Target, a VOC domain-containing protein: MTQYPRTFSHIGLSVPNVDAAVEFYSKVMGFYVIMPPTDVTEDDSDIGVMCTDVFGPEWRKLRIAHMATGDRVGIELFEFDGNYPPENNMDFRRNGTFHFCIQDPDVEGLVQKIVAAGGKQRMPIRYYYPGEKPYRMVYVEDPFGIVFELYSHSYELTYSSGAYNS

Starting binder, a nanobody (VHH): QVQLQESGGGLVQPGGSLRLSCIASGRTSSIINMGWFRQVPGKERTFVSGIALSDDDTYYVNSVKGRFTISRDRAKNTVYLQMNSLKPEDTAVYYCAAVLRYEVDRYWGQGTQVTVSS

Backbone model:
Amino acid sequence: MTQYPRTFSHIGLSVPNVDAAVEFYSKVMGFYVIMPPTDVTEDDSDIGVMCTDVFGPEWRKLRIAHMATGDRVGIELFEFDGNYPPENNMDFRRNGTFHFCIQDPDVEGLVQKIVAAGGKQRMPIRYYYPGEKPYRMVYVEDPFGIVFELYSHSYELTYSSGAYNS
Amino acid sequence: QVQLQESGGGLVQPGGSLRLSCIASGRTSSIINMGWFRQVPGKERTFVSGIALSDDDTYYVNSVKGRFTISRDRAKNTVYLQMNSLKPEDTAVYYCAAVLRYEVDRYWGQGTQVTVSS
Repeated sequence: MTQYPRTFSHIGLSVPNVDAAVEFYSKVMGFYVIMPPTDVTEDDSDIGVMCTDVFGPEWRKLRIAHMATGDRVGIELFEFDGNYPPENNMDFRRNGTFHFCIQDPDVEGLVQKIVAAGGKQRMPIRYYYPGEKPYRMVYVEDPFGIVFELYSHSYELTYSSGAYNS
Repeated sequence: QVQLQESGGGLVQPGGSLRLSCIASGRTSSIINMGWFRQVPGKERTFVSGIALSDDDTYYVNSVKGRFTISRDRAKNTVYLQMNSLKPEDTAVYYCAAVLRYEVDRYWGQGTQVTVSS
């Protein structure tokens, strides 16, 4: 066989202020910085041409930071010029990605810190096997309105026990 | 059922200082977070500062870091916002906010006006 299972490399987040986003994701979420916020402009440099291939013309400028989670998955934070409305991005009827999930055994404690930092808790913390297992989940927002989940336990463990049949 | 009462707003010149206070009453033992938001007419309330009551960890929006300090008095169920080096862009109605254990929505105070004007 010439194929192999691929691994998850990173996600990108569009944020209205990359300095503030780096601070939130490092101080609150514990992610570490690989490359701090760096300016990139729409020009004829190698990186400028690459970005134009990605975004098309008239992106003008951006700032980008590169971070990693505790499991070494990359988080790219992009700040484009322009005005960002403070709306959540949970548009679950639109085709495409609408959330990601971070694991922390202390879901309750992490929610408290997210909210204290200006984020939101979107729902009560729920159990997948109430009365039987400690597996918990919750949807939250970062301070910029980006929606994500918190899981107390691994994805595989949570769903290998018949979560929808209880 | 938590009630929040702010005080300490007013008119101040640029570079001046104010100290806001927020007293919580009611089911205060259930409060897990307190903080401050501000609102300019025609815009949504925006986060200014917060404190997690479990460990007193503090958080600030970038525009106020180094100028504002949030603190609390555990015995009095009171949160303070010390506002130094005030700028005209800090002009807003400031709201105290609290989140209770097992509840999602924030409780809000009535708001206190802060005006920074030359």

Residues are numbered sequentially along each chain, not by an antibody numbering scheme. The site on the target comprises helical residues A20, E23, K27, V28, Q112, K113 and V115 to A117, together with loop residues N17, G118, G119 and Q121 to P124. The nanobody meets it with all three CDR loops and part of its framework.

All structures and outcomes here are computed rather than measured, with each effect judged by comparing predicted interfaces. Every trial edits the parent sequence, meaning the best design up to that point.

The first trial is D57L, in CDR2, and the model suggests that it lowers affinity for the target. In the parent sequence, D57 forms a salt bridge with target K113, as does the binder's nearby D55. Leucine is similar in size but cannot pair with a lysine's charge, a likely reason for the loss. The variant has no reliable pose from which to read new contacts.

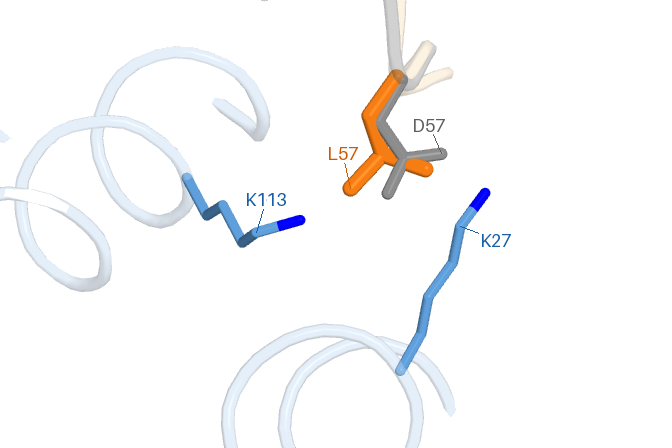
D57L laid onto the parent's pose near target K27 and K113, with the old side chain gray, the new one orange and target residues blue. Throughout, dashed lines are the polar contacts of just the one model drawn; only those that persist from model to model count as bonds in the text.

L53I, also in CDR2, is predicted to underperform the parent sequence. L53 makes no consistent contact with the target, and the variant's placement is uncertain, so contacts do not explain the result. Moving the branch point closer to the backbone may disturb the loop's shape.

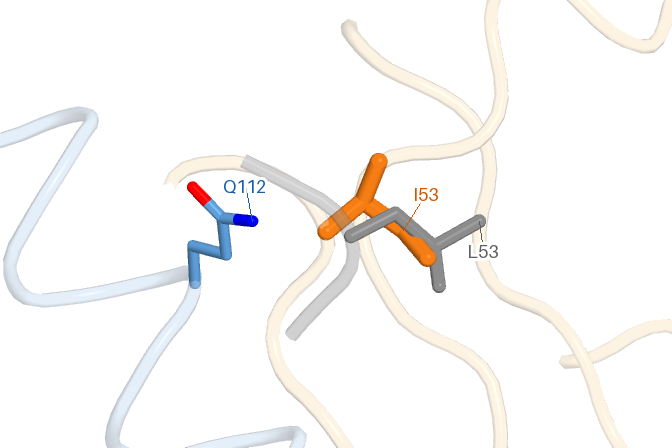
L53I, shown with target Q112.

Were the binder to take on R106Y, in CDR3, the expected result would be a loss of binding. R106 hydrogen-bonds to the backbone of target V115 and G119. Arginine's flexible arm and multiple donors suit exposed carbonyls near a helix end, and tyrosine's single hydroxyl on a rigid ring probably cannot stand in. The model finds no convincing pose for the variant.

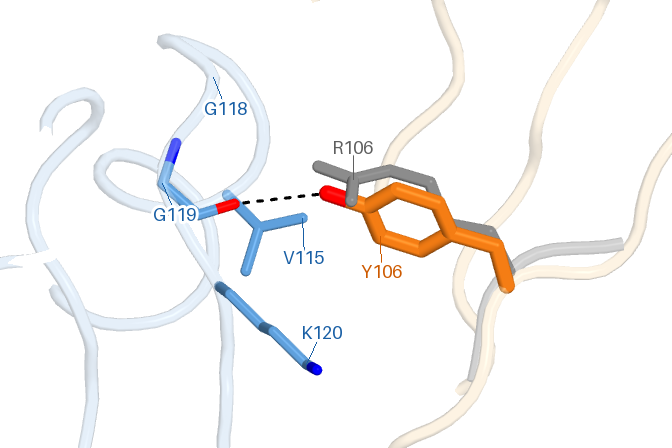
R106Y, shown with target V115, G118, G119 and K120.

Applied to CDR2, Y59S is predicted to be detrimental to binding. Y59 rests against target K27, V28, A116 and A117, a largely nonpolar surface if the lysine's hydrocarbon stem is included. Serine is presumably too small to cover it, and the variant does not dock with confidence.

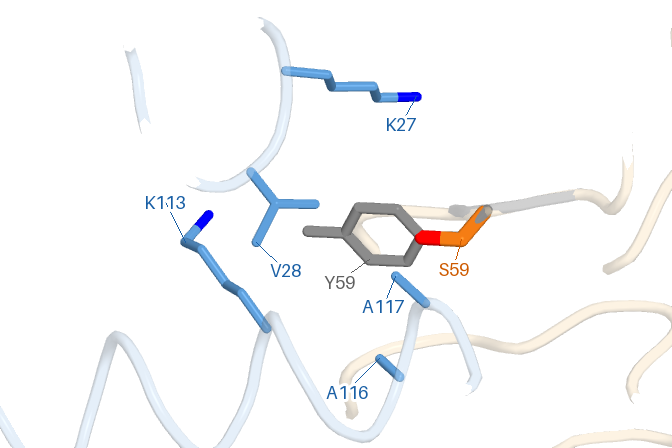
Y59S laid onto the parent's pose, with target K27, V28, K113, A116 and A117.

For Y59H, the binding outlook is likely negative too. Histidine keeps a ring at this position, but a smaller and more polar one, and again no dependable pose emerges. The patch seems to need more of tyrosine than aromatic character alone.

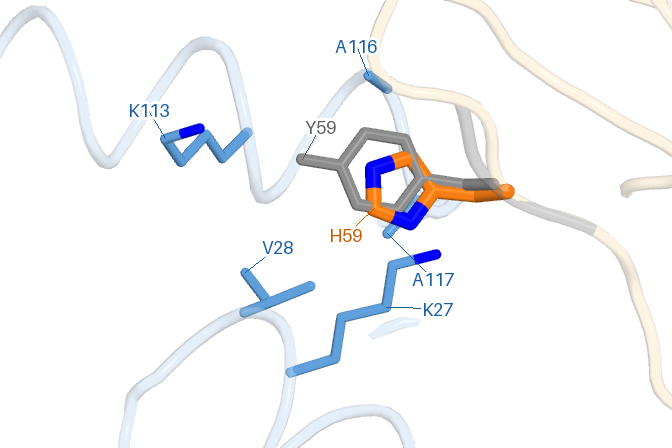
Y59H, shown with target K27, V28, K113, A116 and A117.

The predicted effect of V104E, in CDR3, is a drop in affinity. V104 lies against the target loop from Q121 to P124. Glutamate might seem a partner for target R122, but the model cannot settle on a pose for it. A charge is probably a poor replacement for nonpolar packing beside methionine and proline.

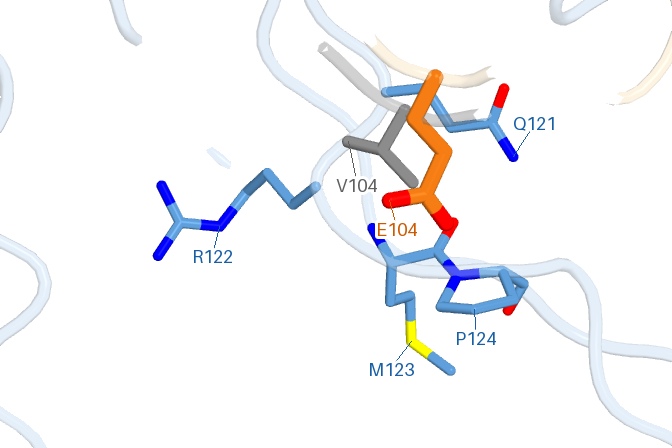
V104E, shown with target Q121, R122, M123 and P124.

The model suggests that E103D, one position earlier in CDR3, leaves affinity about where it was. E103 only grazes target Q121, and the shorter aspartate makes no lasting contact. The charge is kept and little seems to be lost. The starting design remains the parent sequence.

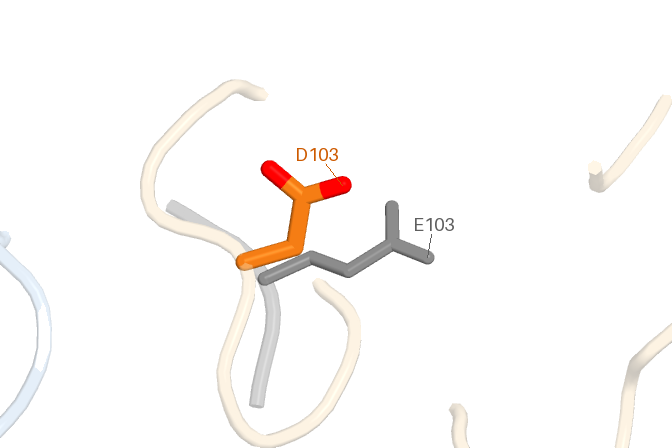
E103D, with no target residue close enough to be drawn.

I32T, in CDR1, is predicted to outperform the parent sequence by a wide margin. Both isoleucine and threonine sit against target Q112, so the contacts alone do not account for the gain. Threonine keeps the branched shape while being smaller and carrying a hydroxyl, which may suit a polar glutamine neighbour better. I32T is carried forward.

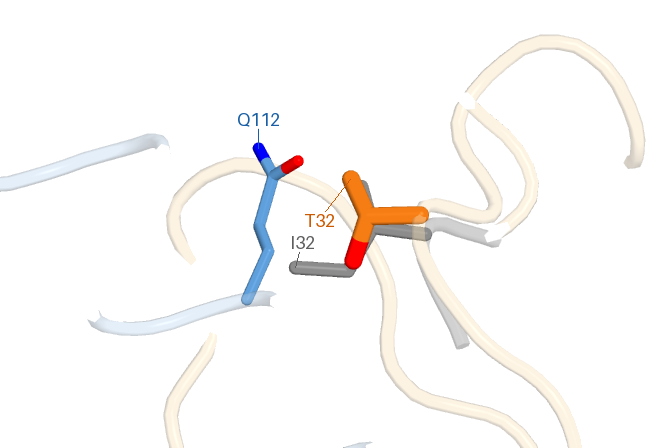
I32T, shown with target Q112.

Were this new parent sequence to take on R106E, the model would expect a large loss of binding. Glutamate cannot donate the hydrogen bonds that arginine makes to the backbone of target V115 and G119, and its charge should repel carbonyl oxygens. No trustworthy pose is found. As with tyrosine, the likely problem is the loss of arginine's donors.

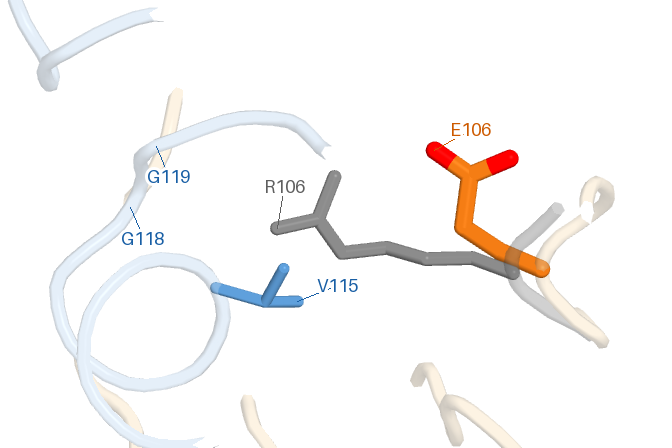
R106E laid onto the parent's pose, with target V115, G118 and G119.

Y59M is predicted to be strongly detrimental to binding. Methionine is hydrophobic but slim and flexible, and the variant has no well-defined pose against target K27, V28, A116 and A117. Taken with serine and histidine, this suggests that the patch favors tyrosine's broad, rigid face.

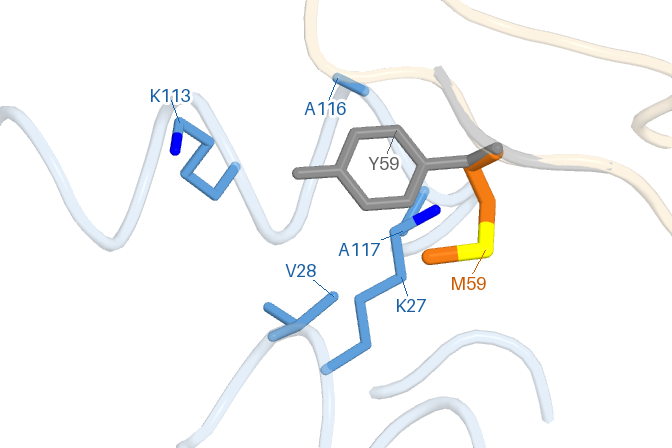
Y59M laid onto the parent's pose, with target K27, V28, K113, A116 and A117.

For N33A, in CDR1, the binding outlook is likely positive. Alanine keeps the contact that asparagine had with target A116, and the binder's V99 regains the packing against target V115 that it had in the starting design. Replacing a polar amide with a methyl group may let the binder settle closer to this nonpolar stretch of helix. The parent sequence becomes I32T+N33A.

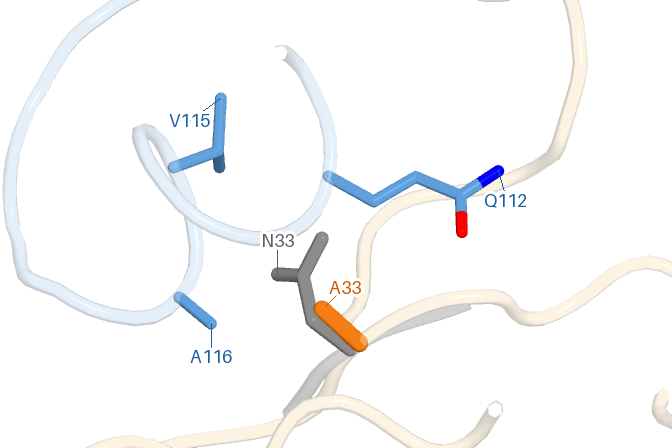
N33A, shown with target Q112, V115 and A116.

The expected effect of V104G on affinity is a steep decline. In the current parent sequence, V104 presses against target R122, M123 and P124, whereas glycine merely brushes Q121. Removing the side chain gives up that packing and may also loosen CDR3.

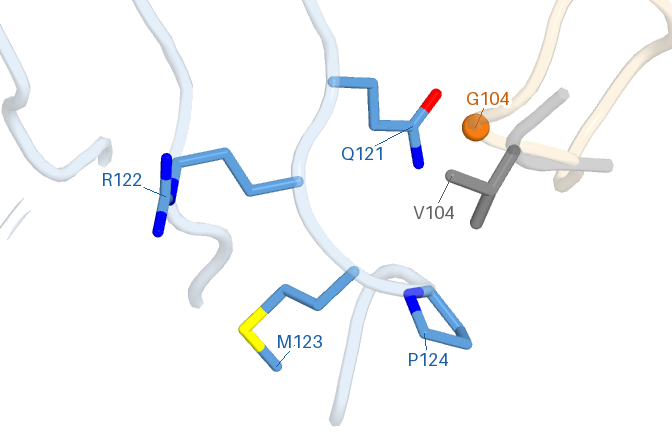
V104G, shown with target Q121, R122, M123 and P124.

The model suggests that T32H leaves affinity far lower than before. Histidine still touches target Q112, as threonine does, so the cause is not a lost contact. Because isoleucine also fares much worse than threonine, a plausible reading is that this position prefers a compact side chain, and that polarity alone is not enough.

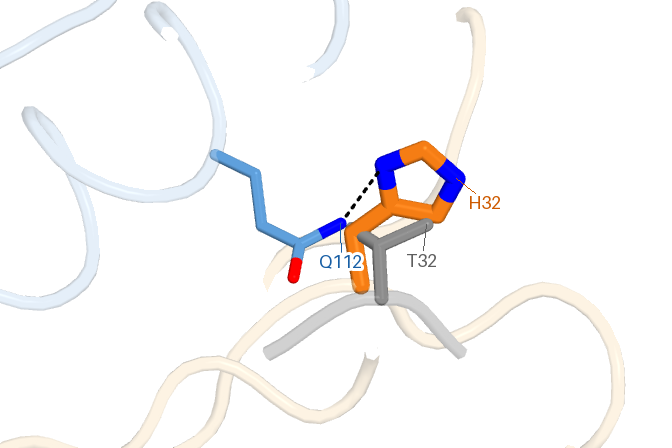
T32H, shown with target Q112.

V104I is predicted to roughly match the parent sequence. Isoleucine keeps the packing on target M123 and P124 and trades R122 for Q121. Unlike glycine or glutamate, it preserves a branched nonpolar side chain, which appears to be what matters here. The extra carbon brings no clear benefit, and valine stays.

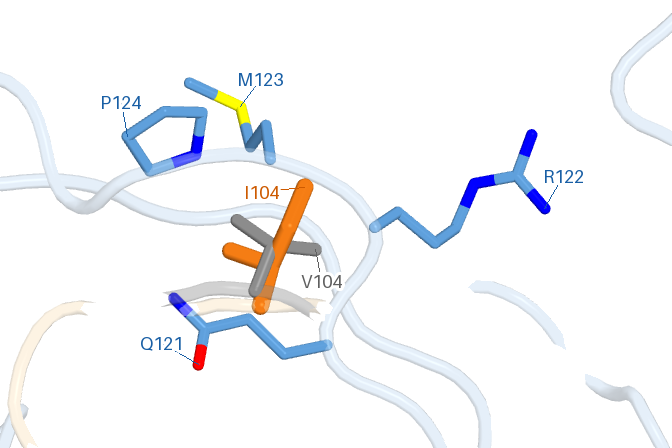
V104I, shown with target Q121, R122, M123 and P124.

Were the binder to take on G50F, in CDR2, the predicted result would be a severe loss of binding. G50 makes only glancing contact with target A116, which might look like a gap worth filling. The phenylalanine variant cannot be placed reliably, however, perhaps because its ring crowds the target helix or neighbouring binder residues.

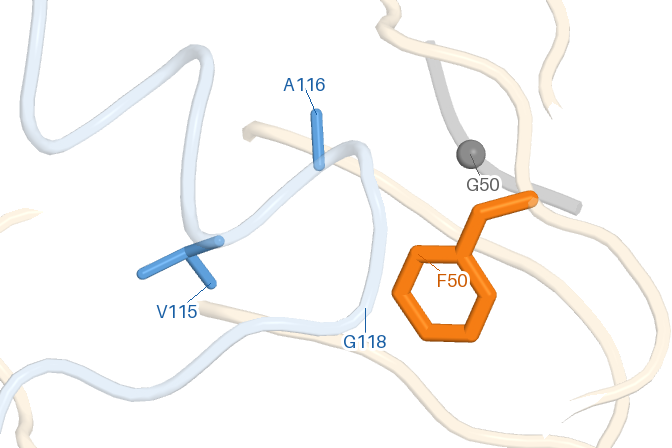
G50F, shown with target V115, A116 and G118.

The best design overall is I32T+N33A. It is predicted to bind far better than the starting nanobody, with moderate confidence in the modelled interface.

Final sequence: QVQLQESGGGLVQPGGSLRLSCIASGRTSSITAMGWFRQVPGKERTFVSGIALSDDDTYYVNSVKGRFTISRDRAKNTVYLQMNSLKPEDTAVYYCAAVLRYEVDRYWGQGTQVTVSS

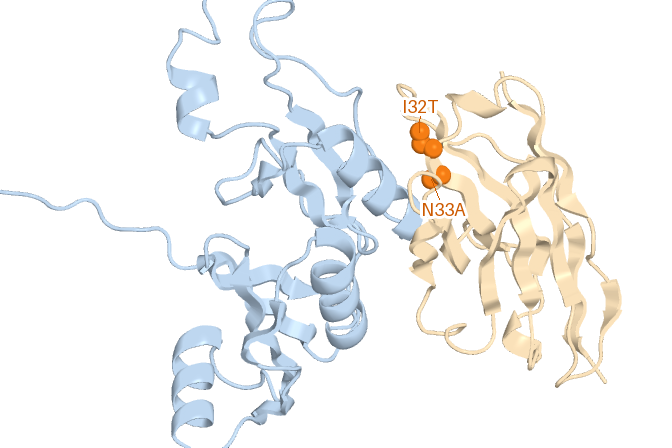
The final complex, with the target pale blue, the binder pale orange and the changed side chains at positions 32 and 33 as orange spheres.

For this target, the predictions favor small CDR1 side chains facing the helix: threonine at binder position 32 beside target Q112, and alanine at 33 against target A116. They also favor keeping tyrosine at 59 over the target's K27, V28, A116 and A117 patch, an acid at 57 for target K113, valine or isoleucine at 104 against target M123 and P124, and arginine at 106 for the backbone of target V115 and G119.

Other modelled contacts were never edited, so their importance is untested. Binder F47 covers target A116 to G118, V99 meets V115, and N62 rests on A20. Binder D55 and K65 form salt bridges with target K113 and E23, and T58 makes a backbone hydrogen bond to target K27.

The predictions argue against bulk at binder positions 32 and 50, serine, histidine or methionine at 59, glycine or glutamate at 104, and giving up the charged groups at 57 and 106. Positions with little target contact also need care: the model tolerates aspartate at 103 but disfavors even the conservative swap to isoleucine at 53.